The target is a carrier domain-containing protein from Pseudomonadota: MNETIRDLLAKFGALPVTMDQIADDADLYAAGLSSFASVQLMLGIEDAFDIEFPDNLLNRKSFASIVAIEKTVGMILDSRKVA

The starting antibody Fv, with its heavy (H:) and light (L:) chains each numbered sequentially, is: VH: QVQLQESGAELVRPGASVKLSCKASGYTFTSYDMNWVKQRPGQGLEWIGNIDPSDGDTNYNQKFKDKATLTVDKSSNTAYIQLSSPTSEDSAVYYCTRGDYGETYWGQGTTLTVSA VL: DIQLTQSPALMSASPGEKVTMTCSASSSRPLNYWYQQKPRSSPKPWIYLTNRLASGVPARFSGSGSGTSYSLTISSMEAEDAATYYCQQRNNGIFTFGGGTKLELK

All structures, and all verdicts on whether binding rises, falls or holds steady, are computed rather than measured.

## Positions H:103, L:29 and L:30

What does H:E103V/L:R29K/L:P30L do to the starting design?

Predicted binding is much stronger, and this variant becomes the parent. The mutated positions keep their contacts: H:103 makes a backbone hydrogen bond to target Asp55, L:29 rests against target Phe36, and L:30 grazes that ring. Elsewhere, H:Tyr101 gains contact with target Ser35. Removing a negative charge near target Asp55 may help, but no single mutation can be credited.

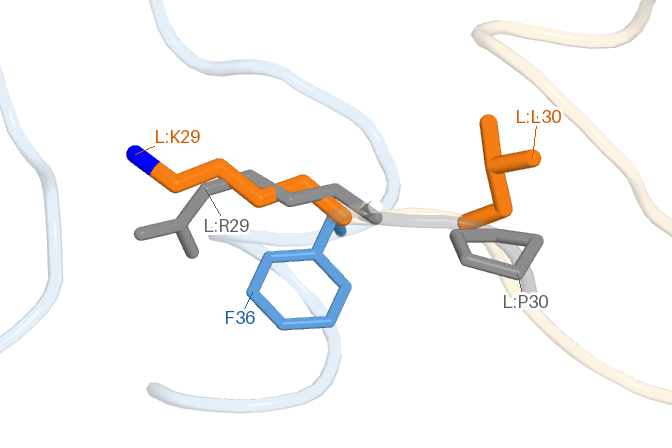
L:R29K and L:P30L beside target Phe36, with old side chains gray, new ones orange and target residues blue. Throughout, dashed lines are the polar contacts of just the one model drawn; only those that persist from model to model count as bonds in the text.

## Tyrosine at H:100

How does H:D100Y, in the third heavy-chain loop, fare?

Predicted affinity falls sharply, so the parent stays. H:Asp100 lies against target Asn59 and Arg60 and hydrogen-bonds to the arginine's backbone. With tyrosine, the complex cannot be modelled confidently. A short, acidic side chain probably suits this spot beside a positive residue better than a large ring does.

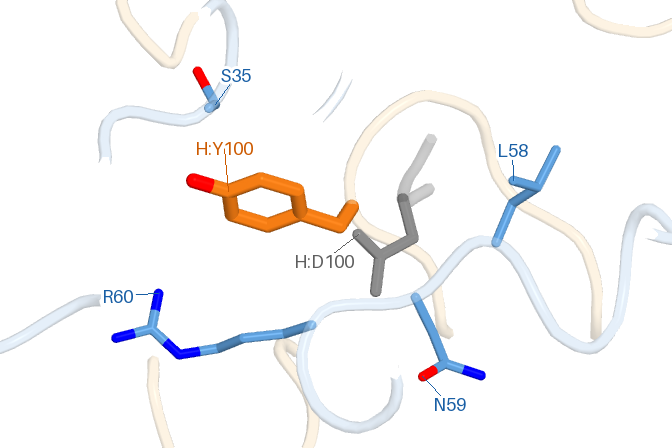
H:D100Y with target Ser35, Leu58, Asn59 and Arg60.

## Glutamate at L:52

What happens when L:R52E reverses a charge in the second light-chain loop?

The variant is predicted to bind far more weakly and is dropped. L:Arg52 forms a salt bridge with target Glu46 in the parent, while the variant has no reliable placement. Glutamate would put two negative charges together, a likely cause of the loss.

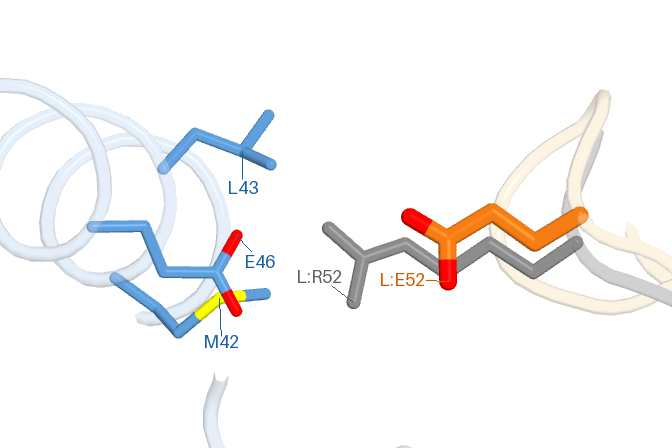
L:R52E laid onto the parent's pose, near target Met42, Leu43 and Glu46.

## Positions H:32, L:29 and L:92

What comes of changing three loops with H:Y32S/L:K29F/L:N92Y?

The modelled interaction gets much weaker, and the parent is kept. H:Ser32 loses the tyrosine's hydrogen bond to the backbone of target Asn56 and only brushes target Asn59. L:Phe29 still meets target Phe36. L:Tyr92 keeps its backbone bond to target Ser35, but trades the asparagine's side-chain bonds there for contact with target Ser34 and a bond to the backbone of target Leu33.

Elsewhere, H:Tyr101 parts from target Ser35 and L:Leu31 from target Phe36. New links from H:Ser31 to target Asn59 and from H:Asp33 to target Arg60 evidently do not compensate. The blame cannot be assigned to one mutation.

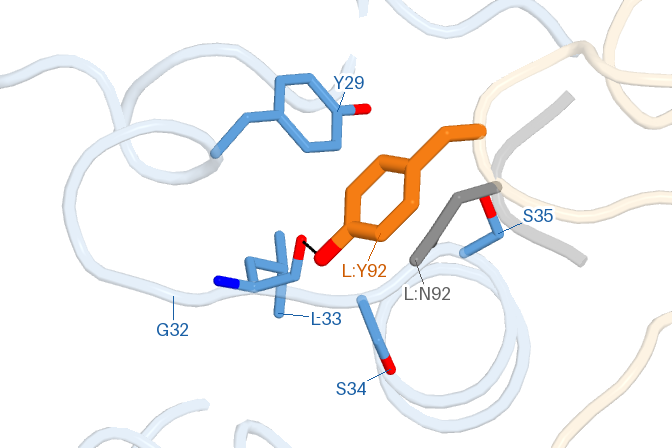
L:N92Y with target Tyr29, Gly32, Leu33, Ser34 and Ser35.

## Histidine at H:101

What does exchanging rings through H:Y101H do?

Predicted binding is weaker, so tyrosine stays. From the third heavy-chain loop, H:Tyr101 hydrogen-bonds to target Tyr29 and Ser38 and nestles among target Ser35, Val39, Leu58, Asn59, Arg60 and Phe63. Histidine preserves much of this but loses target Tyr29, Asn59 and Arg60, and the backbone bond from L:Asn92 to target Ser35 also goes. The smaller ring seems to fill the site less completely.

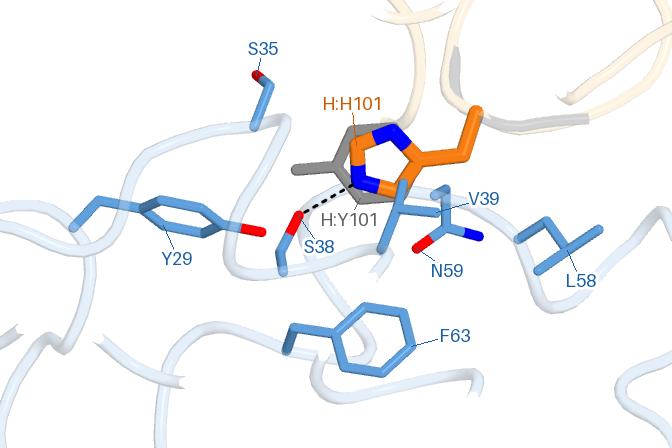
H:Y101H among target residues including Tyr29, Ser38, Val39, Leu58 and Phe63.

## Leucine at L:92

How does L:N92L, in the third light-chain loop, compare with the parent?

Predicted affinity falls, and the mutation is not kept. Leucine retains the backbone hydrogen bond to target Ser35, but cannot reproduce the amide's bonds to that serine's side chain and backbone. H:Asp33 meanwhile gains a salt bridge to target Arg60. Since leucine and asparagine are similar in size, polarity appears to be what matters here.

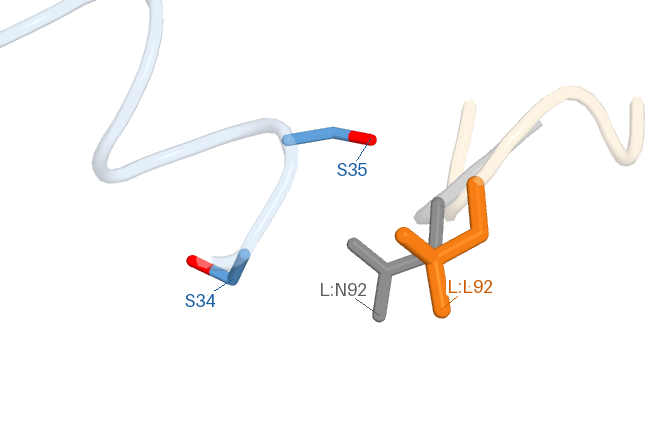
L:N92L beside target Ser34 and Ser35.

## Positions H:100, H:102 and L:52

What is the effect of H:D100G/H:G102A/L:R52G?

This variant is predicted to bind much more weakly and is set aside. No dependable complex emerges. The glycines remove the side chains that engage target Asn59, Arg60 and Glu46, while alanine adds a methyl group where H:Gly102 bonds backbone to backbone with target Leu58. Lost contacts or altered loop flexibility could be responsible.

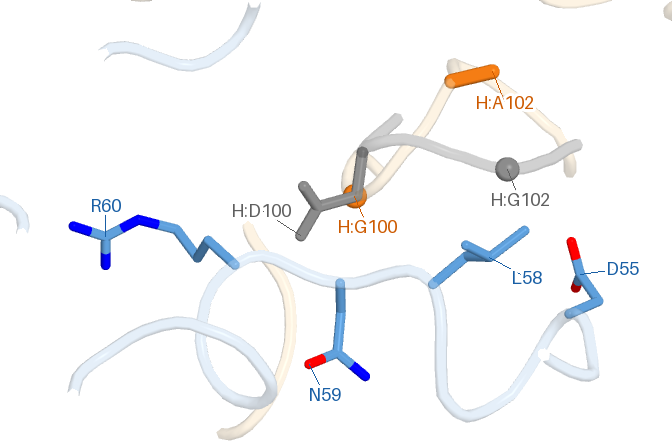
H:D100G and H:G102A laid onto the parent's pose, with target Asp55, Leu58, Asn59 and Arg60.

## Tryptophan at H:32

What follows when H:Y32W enlarges a ring in the first heavy-chain loop?

Predicted affinity rises, making this variant the new parent. Tryptophan gives up the hydrogen bond to the backbone of target Asn56, but lies against target Asn56 and Leu58 as well as Asn59. Neighboring H:Ser31 gains a backbone hydrogen bond to target Asn59. Broader coverage of this target loop seems to outweigh the lost bond.

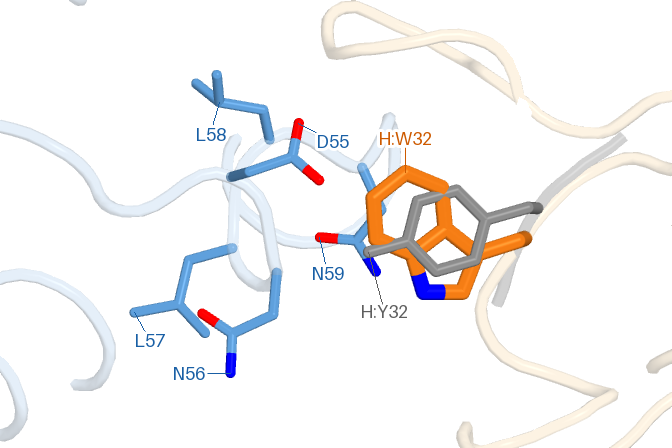
H:Y32W alongside target residues Asp55 through Asn59.

## Tyrosine at H:100 with H:Trp32

How does H:D100Y fare in this new parent?

Predicted binding is again far weaker, and aspartate remains. The parent still uses H:Asp100 to engage target Asn59 and Arg60, and the variant again cannot be placed with confidence. The tryptophan at H:32 does not appear to relax the demands on this position.

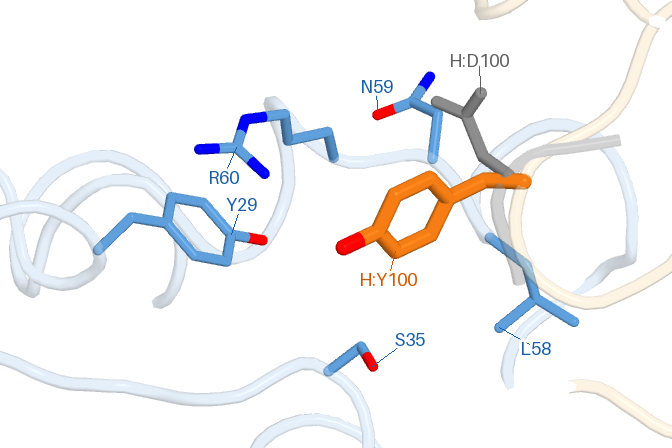
H:D100Y with target Tyr29, Ser35, Leu58, Asn59 and Arg60.

## Tryptophan at L:95

What does L:F95W do in the third light-chain loop?

The variant is predicted to bind more tightly and takes over as parent. Neither phenylalanine nor tryptophan touches the target consistently, so the contacts do not explain the gain. An indirect effect on how the binding loops are supported is possible.

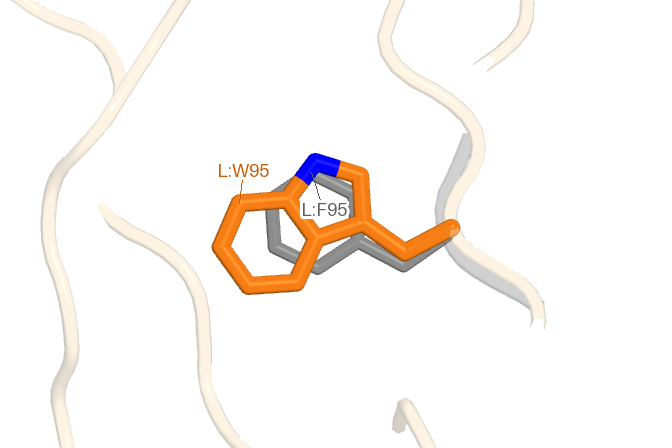
L:F95W, with no target residue close enough to be drawn.

## Serine at H:98

What happens with H:R98S, at the base of the third heavy-chain loop?

Predicted affinity drops steeply, so arginine is retained. H:Arg98 forms a salt bridge with target Asp55 in the starting design, though it only skims that residue in the parent. Serine makes no lasting target contact. In addition, H:Trp32 loses target Asn56 and Leu58, and H:Ser31 loses its bond to target Asn59. This suggests that the arginine helps position the neighboring loop.

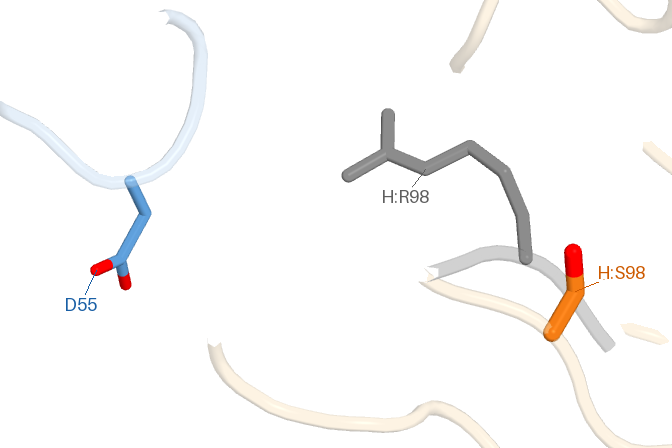
H:R98S near target Asp55.

## Positions H:32, L:29 and L:30

How does H:W32R/L:K29R/L:L30P, which restores two starting residues, turn out?

The modelled interaction becomes much weaker, and the parent stands. H:Arg32 touches target Asn59 and bonds to the backbone of target Asn56, but lacks the tryptophan's broader packing. H:Ser31 loses its bond to target Asn59, and H:Asp33 and H:Asp52 lose their salt bridges to target Arg60. The light-chain contacts with target Phe36 persist. The contact changes point toward H:32, but the two reversions may also contribute.

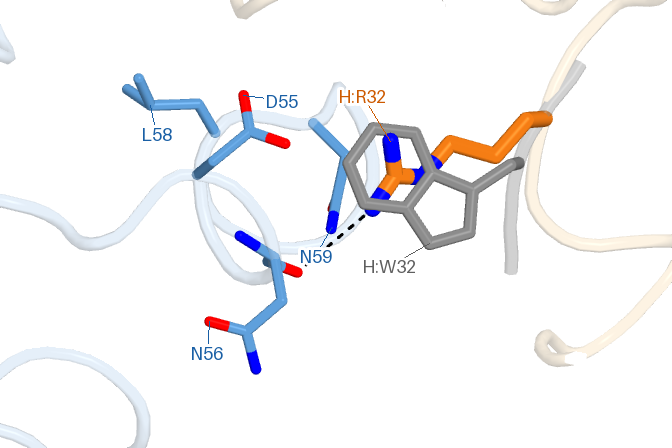
H:W32R with target Asp55, Asn56, Leu58 and Asn59.

## Glutamate at L:49

What does L:L49E bring to the second light-chain loop?

Predicted binding is much weaker, so leucine is kept. L:Leu49 sits against Val39 on a target helix. Glutamate finds no stable partner, and the antibody adopts a different pose. The cost of burying a charge against a nonpolar side chain is a plausible reason.

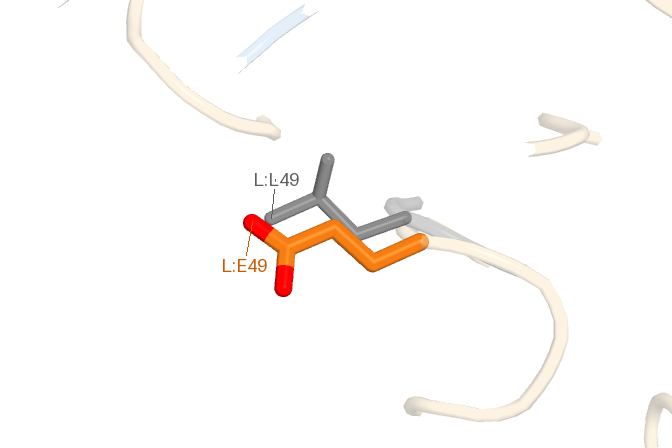
L:L49E, with the parent laid onto the new pose and no target residue near enough to be drawn.

## Glutamate at H:101

What if H:Y101E replaces the ring with an acid?

The variant is predicted to bind more weakly and is not carried forward. Glutamate keeps the backbone bond with target Leu58, hydrogen-bonds to target Ser35 and forms a salt bridge with target Arg60. However, the contacts with target Tyr29, Ser38, Val39 and Phe63 vanish, as do the bridges from H:Asp33 and H:Asp52 to target Arg60. The new charge pair seems to displace existing ones while leaving the ring's site underfilled.

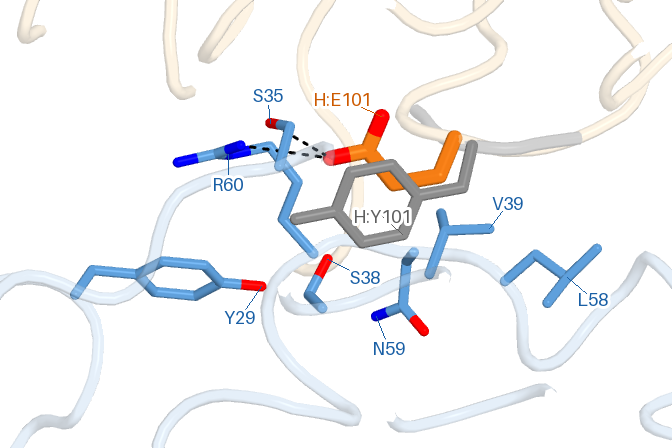
H:Y101E among target residues including Tyr29, Ser35, Ser38, Leu58 and Arg60.

## Arginine at L:91

How does adding a positive charge with L:N91R play out?

Predicted affinity is about the same, and the parent is retained. Both asparagine and arginine make only glancing contact with target Ser35, so this position in the third light-chain loop probably contributes little directly.

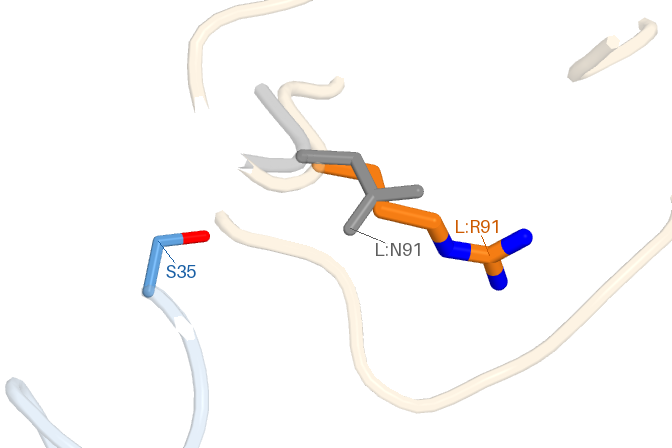
L:N91R beside target Ser35.

## Tryptophan at H:100

What is the result of H:D100W?

The modelled interaction gets far weaker, and the variant is discarded. As with tyrosine, no trustworthy pose is found. Tryptophan probably cannot match the compact, polar fit of aspartate against target Asn59 and Arg60.

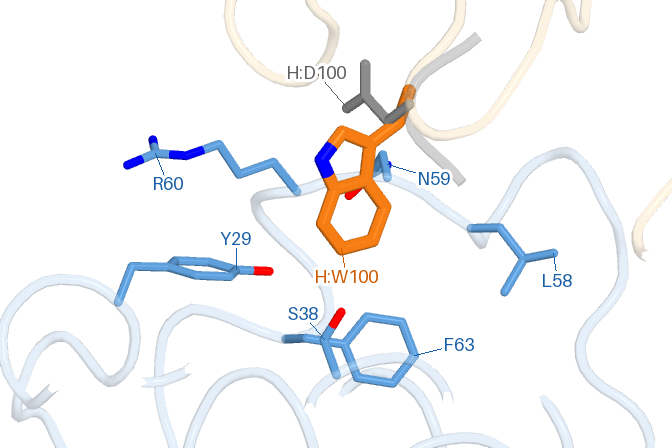
H:D100W among target residues including Leu58, Asn59, Arg60 and Phe63.

## Positions H:33, H:100 and L:29

What does the combination H:D33Q/H:D100L/L:K29W do?

Predicted affinity falls a long way, leaving the parent in place. In the parent, H:Asp33 forms a salt bridge with target Arg60, H:Asp100 bonds to that arginine's backbone, and L:Lys29 leans on target Phe36. The variant's placement is too uncertain to assign contacts. Removing two acids around target Arg60 may be the cause, though the three mutations cannot be separated here.

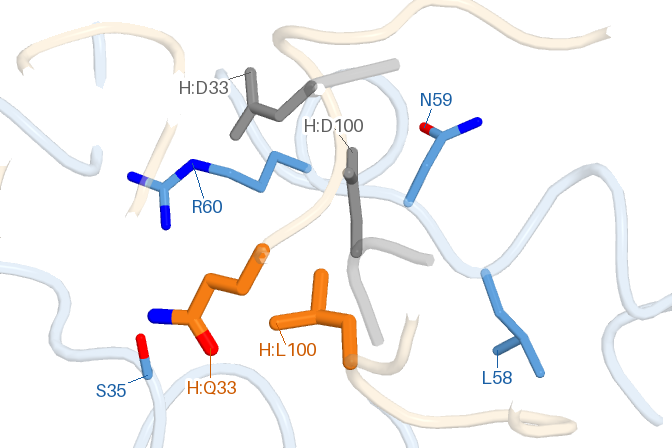
H:D100L and H:D33Q with target Ser35, Leu58, Asn59 and Arg60.

## Valine at L:30

What changes when L:L30V shortens a side chain in the first light-chain loop?

Predicted binding is essentially unchanged, and leucine stays. Either residue only grazes target Phe36, which is consistent with a tolerant position at the edge of the interface.

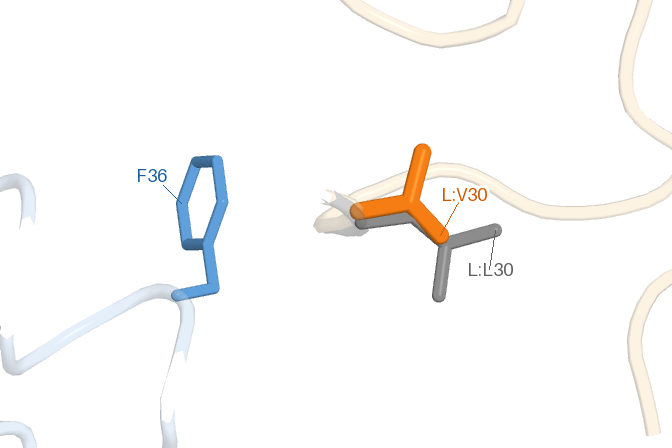
L:L30V near target Phe36.

## The resulting design

Which design comes out best overall?

It carries H:Y32W/H:E103V/L:R29K/L:P30L/L:F95W and is predicted to bind much more tightly than the starting design, with a confidently modelled interface.

Its sequence is: VH: QVQLQESGAELVRPGASVKLSCKASGYTFTSWDMNWVKQRPGQGLEWIGNIDPSDGDTNYNQKFKDKATLTVDKSSNTAYIQLSSPTSEDSAVYYCTRGDYGVTYWGQGTTLTVSA VL: DIQLTQSPALMSASPGEKVTMTCSASSSKLLNYWYQQKPRSSPKPWIYLTNRLASGVPARFSGSGSGTSYSLTISSMEAEDAATYYCQQRNNGIWTFGGGTKLELK

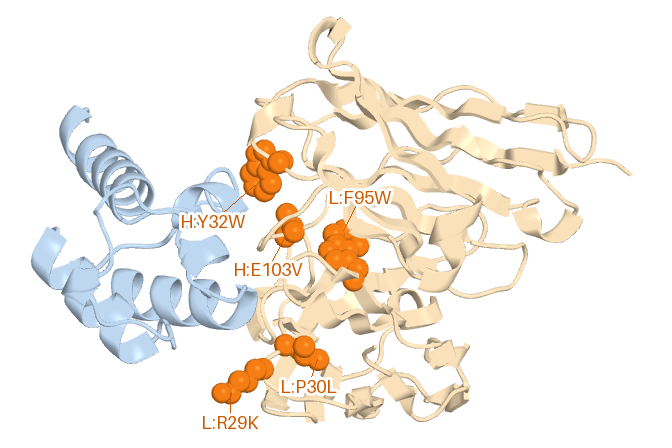
The whole final complex, with the target pale blue, the binder pale orange and side chains that differ from the start as orange spheres.

## The target's preferences

What does this target want from a binder?

The predictions favor tyrosine at H:101, where it combines hydrogen bonds to target Tyr29 and Ser38 with packing against target Val39, Leu58 and Phe63. They also favor a broad tryptophan at H:32 over target Asn56, Leu58 and Asn59, apparently supported by H:Arg98. Around target Arg60 and Lys61, the modelled interface is acidic. Every variant that replaces H:Asp100 has much weaker predicted binding, and H:Asp33 and H:Asp52 supply salt bridges, although neither is tested alone.

On the light chain, the predictions favor a positive L:Arg52 opposite target Glu46, a nonpolar L:Leu49 against target Val39, and the hydrogen-bonding amide of L:Asn92 at target Ser35. Tryptophan is preferred at L:95 despite making no steady target contact, while L:30 and L:91 each tolerate the one replacement tried alone.

The changes to avoid, by these predictions, are large rings at H:100, histidine or glutamate at H:101, serine at H:98, acids at L:49 or L:52, and leucine in place of the amide at L:92.